Biochemist: The target is CENP-V/GFA domain-containing protein, from leotiomyceta, and the binder is a nanobody; residues are numbered sequentially along each chain.
Target sequence: MSQKPSSPPTTVTGSCLCQAVKYTVSGSPRGTVLCHCSNCQKTTGSAFANNLRVLKSKLTILSGEDKIKCHKDSNTKSGIELSRYFCGDCGSPVYLTNPEFQGLVVLYTGCIDTDAKHERPRGEMFGENTRKWFAGVEGASKL
Starting nanobody: QVQLQESGGGLVQAGGSLRLSCAASGNSELLFEIGWYRQAPGKEREFVAAIDVDGDPDYADSVKGRFTISRDNAKNTVYLQMNSLKPEDTAVYYCASFLVAYWGQGTQVTVSS

Predicted structure:
């Protein structure tokens, strides 16, 4: 009889579509947030981004750091210029940084390979931009 | 929404100690990771310490061995014990919820020589 107990993730692993960029995150990062802003919709090519915020010190790029490209996004609702990082070979959006929160990175959960990809979003940002066919995530705080 | 209230700042001589408190109110689920940042005059805000939901701490190199972060989940409070303070530690200290990228009003720490 084999039963793997459910436990919080203590290591997160992710990769871009072409597998050139691979990373791990140590610790127990929890709590993702949907962002419905138009920039996140365009960046992900989707109805929203699902974002996991982690300390930069807990993120390790295992491979493909030389493939990562950055787009400086100065047209944000906050007026703050964000740095959006993606794989230059396949275009997968990987993470972003915000100069107001040095030492923090925001991972796009679409690249997560481990069970942390199933973490329920705890909140939703910019809900006024929510696609009209999407009811939101049950139980998530409107931020 | 999360409300974060910093306290415990003040004036202290070099070598002294202070304990900062970050009391949180509102939805406790949004307090999974809590961190401390600081901003000295004319400088960018910098990371100091963080503690995750499991109590696992992380520290900036400049404060390792001198500062200890801890949490009391029953009180929804995170503490920053600051020992062996240096004039370079002088700053406004902010606590932050990483989930929603909120921080409080800040508390001033001034370390005199």
């Amino acid at each position: 009889m084999s039963q793997k107990p459910s436990s919080p993730p203590t290591t997160v692993t992710g990769s871009c579509l072409c597998q050139a960029v691979k990373y791990t995150v140590s610790g127990s990062p929890r709590g993702t947030v949907l962002c419905h802003c138009s920039n996140c919709q365009k960046t992900t090519g989707s109805a929203f981004a699902n974002n996991l915020r982690v300390l930069k010190s807990k993120l390790t790029i295992l491979s493909g750091e030389d493939k990562i490209k950055c787009h400086k996004d100065s047209n944000t609702k906050s007026g703050i210029e964000l740095s959006r990082y993606f794989c230059g070979d396949c275009g997968s959006p990987v993470y972003l940084t915000n100069p107001e929160f040095q030492g923090l990175v925001v991972l796009y959960t679409g690249c997560i390979d481990t069970d942390a990809k199933h973490e329920r979003p705890r909140g939703e940002m910019f809900g006024e931009n929510t696609r009209k066919w999407f009811a939101g995530v049950e139980g998530a705080s409107k931020l | 929404q999360v409300q974060l209230q910093e306290s415990g700042g003040g004036l202290v001589q070099a070598g002294g100690s202070l304990r900062l408190s970050c009391a949180a109110s509102g939805n406790s689920e949004l307090l999974f990771e809590i961190g401390w940042y600081r901003q000295a005059p004319g400088k960018e805000r910098e990371f100091v310490a963080a503690i995750d939901v499991d109590g696992d701490p992380d520290y900036a190199d400049s404060v390792k061995g001198r500062f200890t972060i801890s949490r009391d989940n029953a009180k929804n409070t995170v503490y920053l014990q600051m020992n062996s303070l240096k004039p370079e530690d002088t700053a406004v200290y902010y606590c932050a919820s990483f989930l929603v990228a909120y921080w409080g009003q800040g508390t001033q720490v001034t370390v005199s020589s």
Everything said here about binding is inferred by computation, not observed in an experiment. The first step makes three substitutions: tryptophan in place of Phe32 in CDR1, and, in CDR2, tyrosine in place of Asp52 and asparagine in place of Asp58. What do they do?

Structural biologist: In the parent, Phe32 lies against the target's Arg30, Gly31 and Arg122. Asp52 only grazes Ser28, while Asp58 touches Leu55 and hydrogen-bonds to Ser57. The trio is predicted to leave binding about where it was, so the parent stays. Trp32 keeps both arginines but loses Gly31, Tyr52 gains contact with Leu55 and a hydrogen bond to its backbone, and Asn58 repeats what Asp58 did. The new Leu55 contacts bring no clear predicted benefit, and the model doesn't show why.

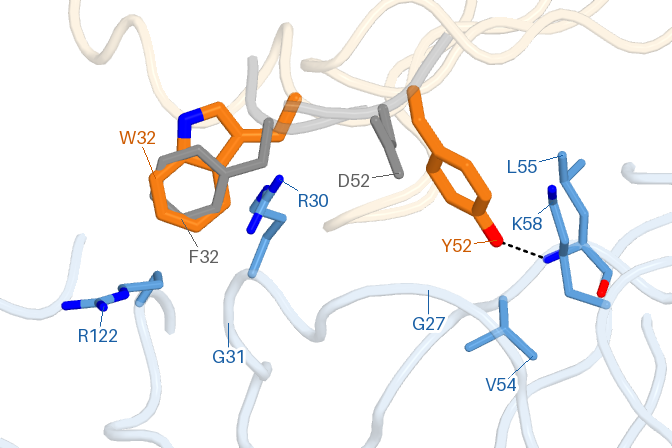
Tryptophan in place of Phe32 and tyrosine in place of Asp52, near the target's Arg30, Leu55 and Arg122; the old side chains are gray, the new ones orange and the target's residues blue. The close-ups each come from a single predicted structure, whose polar contacts are dashed; the discussion ignores those that don't recur across predictions.

Biochemist: The next step returns to Phe32 alone and puts leucine there. The ring, remember, touches the target's Arg30, Gly31 and Arg122. Does its loss matter?

Structural biologist: Not noticeably: predicted affinity is about the same, and the parent is kept. Leu32 still reaches Gly31 and Arg122, and the neighboring Val53 of the binder now touches Arg30. Position 32 probably tolerates a change of shape because its contacts are partly shared with other residues.

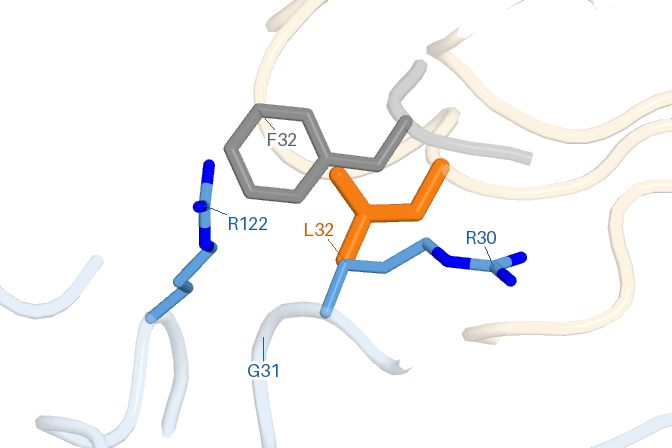
Leucine in place of Phe32, beside the target's Arg30, Gly31 and Arg122.

Biochemist: Now to CDR3, with tyrosine in place of Ala101. The alanine's small methyl group rests on the target's Phe101.

Structural biologist: This substitution is predicted to improve binding, and it becomes the new parent. Tyr101 still meets Phe101 and adds contact with Arg53. Elsewhere, the binder's Glu33 and Asp52 now touch Leu55, and Asp54 hydrogen-bonds to the backbone of Ser28. A likely reason is size: a large aromatic side chain covers target surface that alanine can't reach.

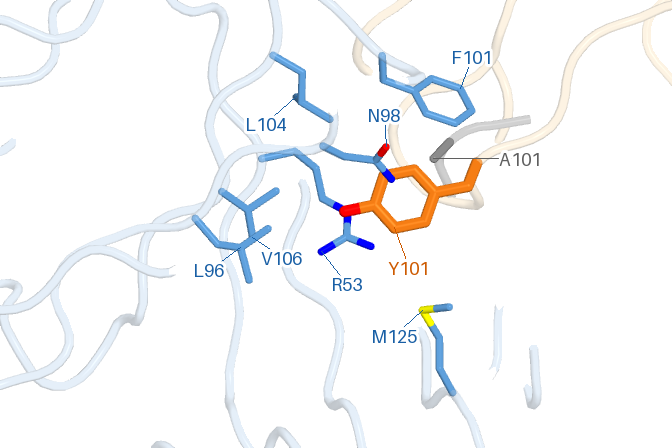
Tyrosine in place of Ala101, near the target's Arg53, Phe101 and Leu104.

Biochemist: On that parent, three substitutions come together: aspartate in place of Asn27 and serine in place of Glu29, both in CDR1, and arginine in place of Phe98 in CDR3. What were the old residues doing?

Structural biologist: Asn27 sits close to the target's Ser141 without much contact, and Glu29 lies against Arg122. Phe98 touches Leu55, Phe101 and Leu104, and its backbone hydrogen-bonds to Arg53. With all three changed, there is no clear predicted gain or loss, and the parent carries on. Asp27 now hydrogen-bonds to Ser141, and Ser29 still touches Arg122. Arg98 gives up Leu55 but hydrogen-bonds to the backbone of Gln102. Against that, the binder's Tyr37 loses its own hydrogen bond to Gln102, and Glu33 loses Leu55. New polar contacts may simply be offsetting lost ones.

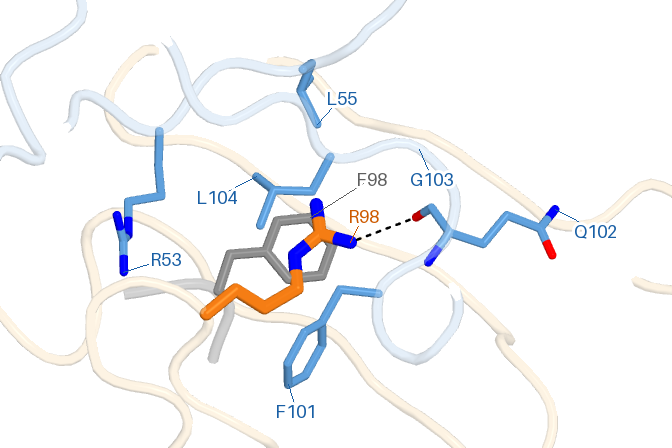
Arginine in place of Phe98, near the target's Arg53, Phe101, Gln102 and Leu104.

Biochemist: What if leucine alone replaces Glu29? That removes a negative charge resting against the target's Arg122.

Structural biologist: Predicted affinity hardly moves, so Glu29 remains in the parent. Leu29 still lies against Arg122, though contacts from Glu33 and Asp52 to Leu55 disappear, as does Asp54's hydrogen bond to the backbone of Ser28. The charge at position 29 seems not to be essential here, perhaps because leucine can still cover part of the arginine.

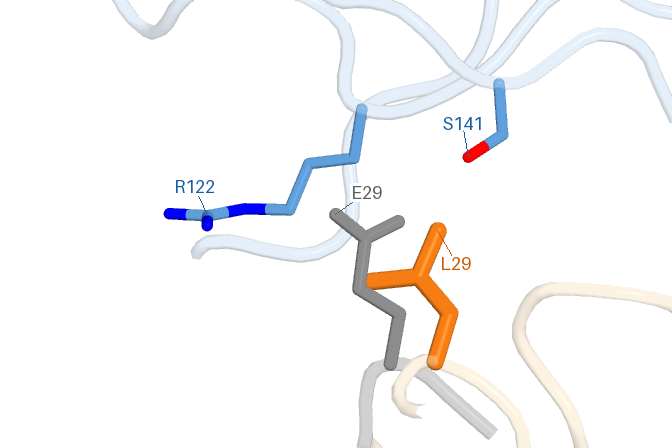
Leucine in place of Glu29, near the target's Arg122 and Ser141.

Biochemist: Next is phenylalanine in place of Leu99, in CDR3. The leucine touches the target's Gly31 and Val33, and its backbone hydrogen-bonds to Arg53.

Structural biologist: The swap is predicted to be neutral, and the parent is unchanged. Phe99 keeps Val33 and the backbone hydrogen bond, trades Gly31 for Arg122 and Leu143, and leaves Glu29 in a salt bridge with Arg122. Glu33, however, loses Leu55. The contacts look at least as rich as before, so they don't explain the lack of a predicted gain.

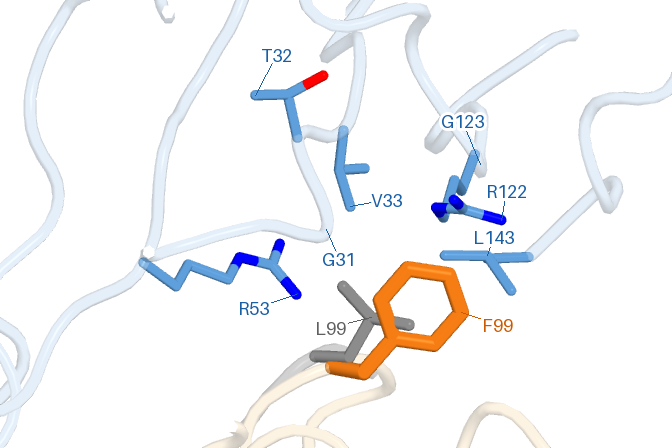
Phenylalanine in place of Leu99, near the target's Val33, Arg53, Arg122 and Leu143.

Biochemist: Another trio follows: lysine in place of Glu29, serine in place of Glu33 and asparagine in place of Asp54. The first two are in CDR1, the third in CDR2.

Structural biologist: In the parent, Glu29 lies against the target's Arg122, Glu33 against Leu55, and Asp54 against Ser28, with a hydrogen bond to that serine's backbone. Together, the substitutions are predicted to impair binding, and the parent stands. Lys29 and Ser33 have no steady contact with the target. Asn54 keeps its hydrogen bond, but the salt bridge between the binder's Asp56 and Lys58 is gone. Swapping negative charges for a positive or neutral side chain probably suits this arginine- and lysine-bearing surface poorly, though the step can't say which change does the harm.

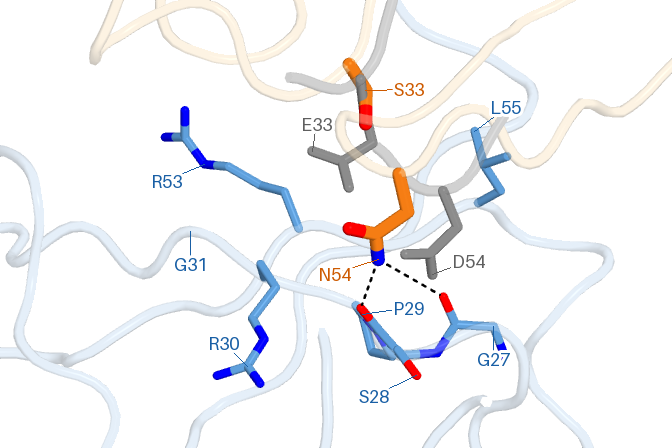
Asparagine in place of Asp54 and serine in place of Glu33, near the target's Ser28, Arg30 and Leu55.

Biochemist: A gentler change now: isoleucine in place of Val53 in CDR2, where the valine rests on the target's Arg30.

Structural biologist: Binding is predicted to stay level, and Val53 is retained. Ile53 has only slight contact with Arg30. One extra carbon on an already greasy side chain apparently adds little at this spot.

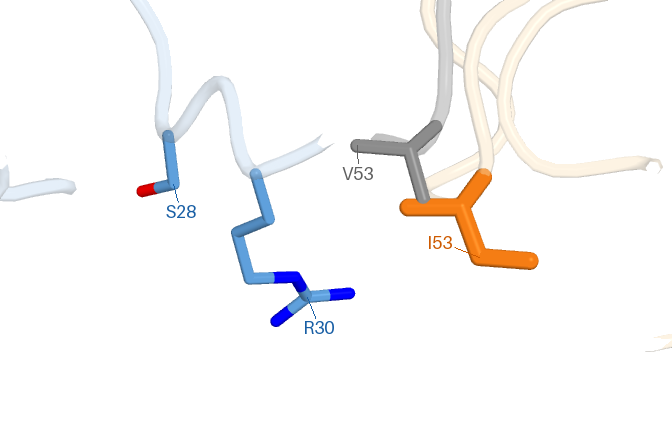
Isoleucine in place of Val53, near the target's Ser28 and Arg30.

Biochemist: Three substitutions again: isoleucine in place of Phe32, leucine in place of Phe98 and phenylalanine in place of Leu99. The first is in CDR1, the others are side by side in CDR3.

Structural biologist: Before the change, Phe32 covers the target's Arg30, Gly31 and Arg122. Phe98 touches Leu55, Phe101 and Leu104, and Leu99 touches Gly31 and Val33; both CDR3 residues have a backbone hydrogen bond to Arg53. The combination brings a predicted gain, and all three changes pass into the new parent. Ile32 makes only light contact with the two arginines, but Phe99 now spans Gly31, Thr32, Val33 and Arg122 and keeps its backbone hydrogen bond. Leu98 holds on to Phe101 and Leu104, and Tyr101 reaches Leu104 too. Perhaps a smaller residue at 32 leaves room for the ring at 99, but the trio doesn't isolate any one contribution.

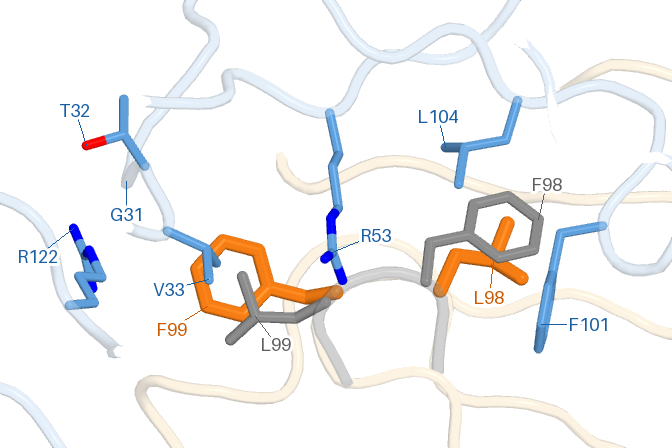
Phenylalanine in place of Leu99 and leucine in place of Phe98, near the target's Val33, Arg53, Phe101 and Arg122.

Biochemist: From this parent, tyrosine replaces Leu30 in CDR1, while in CDR3 valine replaces Ala96 and isoleucine replaces Tyr101.

Structural biologist: Leu30 rests on the target's Ser141, Ala96 is just within reach of Phe101, and Tyr101 touches Arg53, Phe101 and Leu104. The trio is predicted to diminish binding by a large margin, and it is dropped. Tyr30 merely grazes Leu143, Val96 has no steady contact, and Ile101 keeps Arg53 and Phe101 but not Leu104. Losing the aromatic side chain at 101 is a plausible contributor, but the three changes can't be separated here.

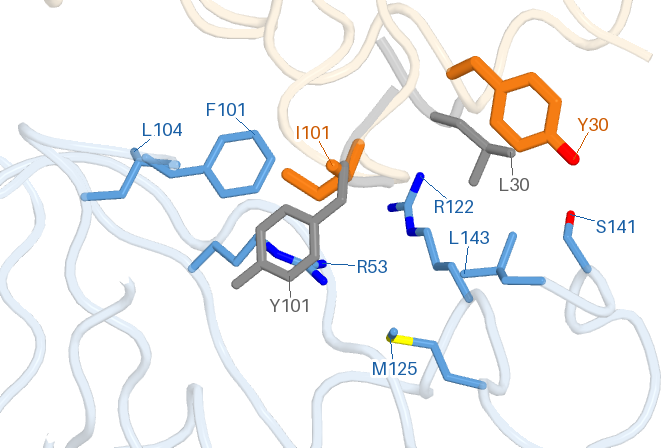
Isoleucine in place of Tyr101 and tyrosine in place of Leu30, near the target's Arg53, Phe101, Leu104 and Ser141.

Biochemist: Then test position 101 by itself, with leucine in place of Tyr101 and its contacts to the target's Arg53, Phe101 and Leu104.

Structural biologist: Predicted affinity decreases, and Tyr101 stays. Leu101 still meets Arg53 and Phe101 but no longer touches Leu104. Asp52 also loses a salt bridge with Lys58, and Asp54 its hydrogen bond to the backbone of Ser28. Leucine is greasy enough for this patch, but probably too small to cover it as tyrosine does.

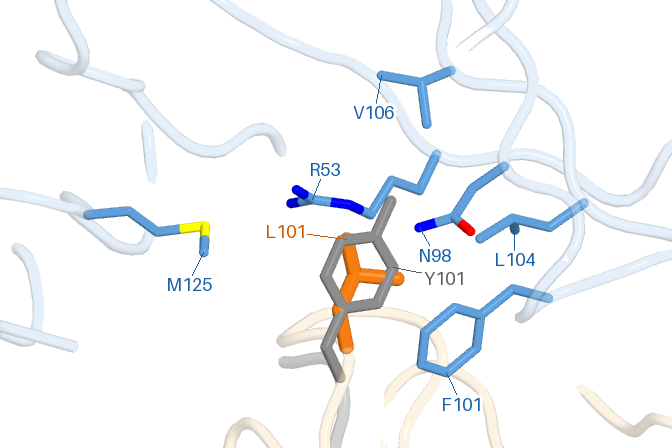
Leucine in place of Tyr101, near the target's Arg53, Phe101, Leu104 and Met125.

Biochemist: And leucine in place of Phe99? The ring touches the target's Gly31, Thr32, Val33 and Arg122.

Structural biologist: That is a predicted loss, so the parent keeps Phe99. Leu99 retains Val33, Arg122 and the backbone hydrogen bond to Arg53, but not Gly31 or Thr32. The smaller side chain likely covers less of the strand and loop. Phenylalanine showed no predicted advantage here in the earlier parent, so its value seems to depend on its neighbors.

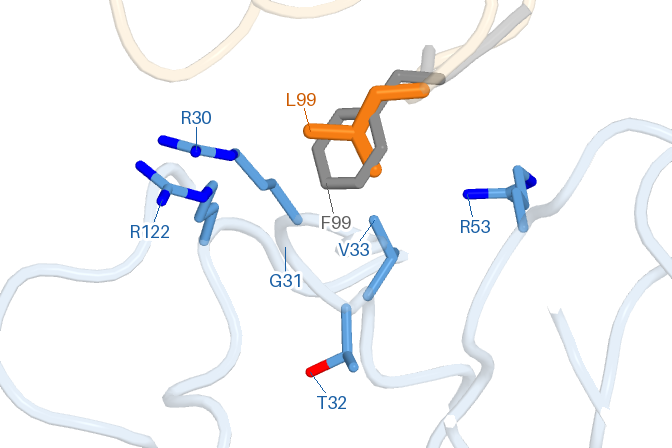
Leucine in place of Phe99, near the target's Gly31, Thr32, Val33 and Arg122.

Biochemist: Back in CDR1, isoleucine replaces Glu33, whose side chain lies against the target's Leu55.

Structural biologist: The substitution is predicted to boost binding, and Ile33 joins the parent. It touches Arg53, Val54 and Leu55, where glutamate met only the leucine. Glu29 also gains a salt bridge with Arg120, and Leu30 now touches Arg122. A greasy side chain is probably a better match than a charged one for Val54 and Leu55.

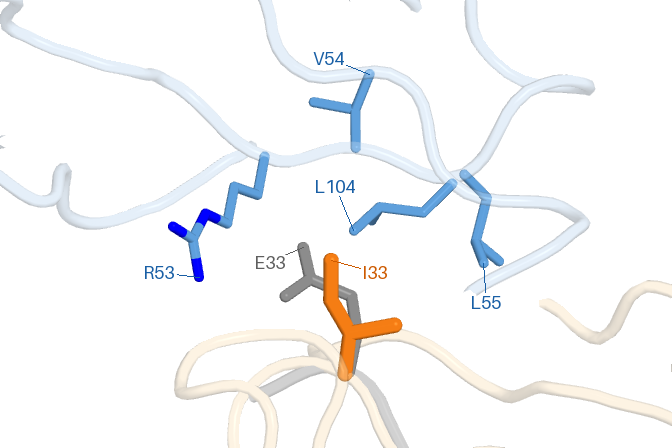
Isoleucine in place of Glu33, near the target's Arg53, Val54 and Leu55.

Biochemist: Position 99 comes up once more, this time with lysine in place of Phe99. The ring still covers the target's Gly31, Thr32, Val33 and Arg122.

Structural biologist: Lysine here is predicted to impair binding, and the parent is untouched. Lys99 hydrogen-bonds to the backbone of Arg30 and keeps Val33, along with the backbone hydrogen bond to Arg53, but the rest of the ring's contacts go. A positive charge near Arg30 and Arg122 is a likely handicap, and one hydrogen bond doesn't seem to make up for the lost surface.

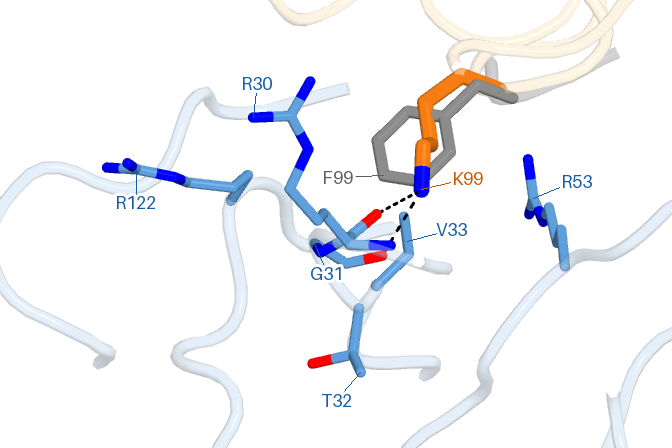
Lysine in place of Phe99, near the target's Arg30, Val33, Arg53 and Arg122.

Biochemist: The next trio puts tyrosine in place of Glu29, aspartate in place of Ile33 and leucine in place of Tyr101.

Structural biologist: In the parent, Glu29 forms salt bridges with the target's Arg120 and Arg122. Ile33 covers Arg53, Val54 and Leu55, and Tyr101 touches Arg53, Phe101, Leu104 and Met125. Changing all three gives a predicted loss, and the parent is kept. Tyr29 turns to Ser141, Asp33 forms a salt bridge with Arg30, and Leu101 keeps only Arg53 and Phe101. The new salt bridge probably can't repay the lost greasy contacts, though the blame can't be divided among the three.

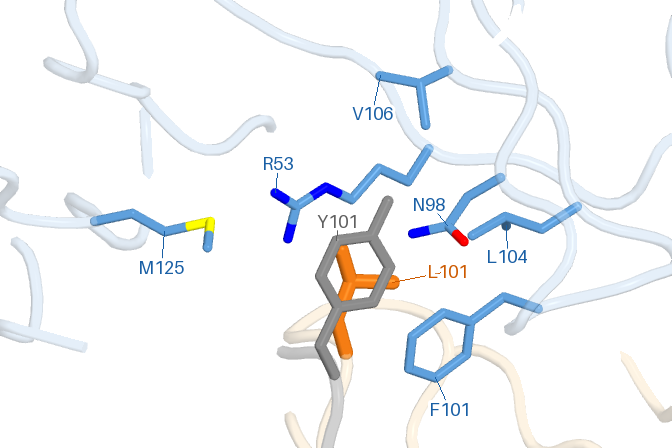
Leucine in place of Tyr101, near the target's Arg53, Phe101, Leu104 and Met125.

Biochemist: Which design stands at the end?

Structural biologist: The parent with Ile32, Ile33, Leu98, Phe99 and Tyr101, which is predicted to bind far more strongly than the starting nanobody.
Final nanobody: QVQLQESGGGLVQAGGSLRLSCAASGNSELLIIIGWYRQAPGKEREFVAAIDVDGDPDYADSVKGRFTISRDNAKNTVYLQMNSLKPEDTAVYYCASLFVYYWGQGTQVTVSS

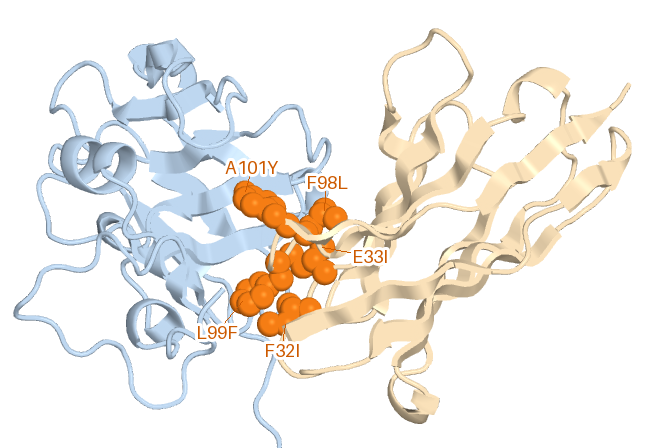
The whole final complex, with the target in pale blue, the nanobody in pale orange and the side chains that differ from the start as orange spheres.

Biochemist: So what does this target want from a binder?

Structural biologist: The predictions favor a greasy, partly aromatic center with acidic residues around it. At position 101, they favor tyrosine over alanine or leucine, to cover the target's Arg53, Phe101 and Leu104. At 99, they favor phenylalanine against Gly31, Thr32, Val33 and Arg122, at least once Ile32 and Leu98 are present; leucine and lysine both do worse there. At 33, isoleucine suits Val54 and Leu55 better than glutamate, and serine and aspartate appear only in trios that lose predicted affinity.

Biochemist: And the positions around them?

Structural biologist: Position 32 tolerates leucine, and Leu98 belongs to a favorable trio, so its own share is unknown. In CDR2, Asp52, Asp54 and Asp56 are modelled in salt bridges with Lys58, which makes them sensible to keep, though none is tested alone. Glu29 pairs with Arg120 and Arg122 in the final model, yet leucine was neutral there in an earlier parent. What the predictions advise against is shrinking the side chains at 99 and 101 or putting a positive charge at 99. Lysine at 29 also looks risky beside those arginines, but that rests on a single combined step.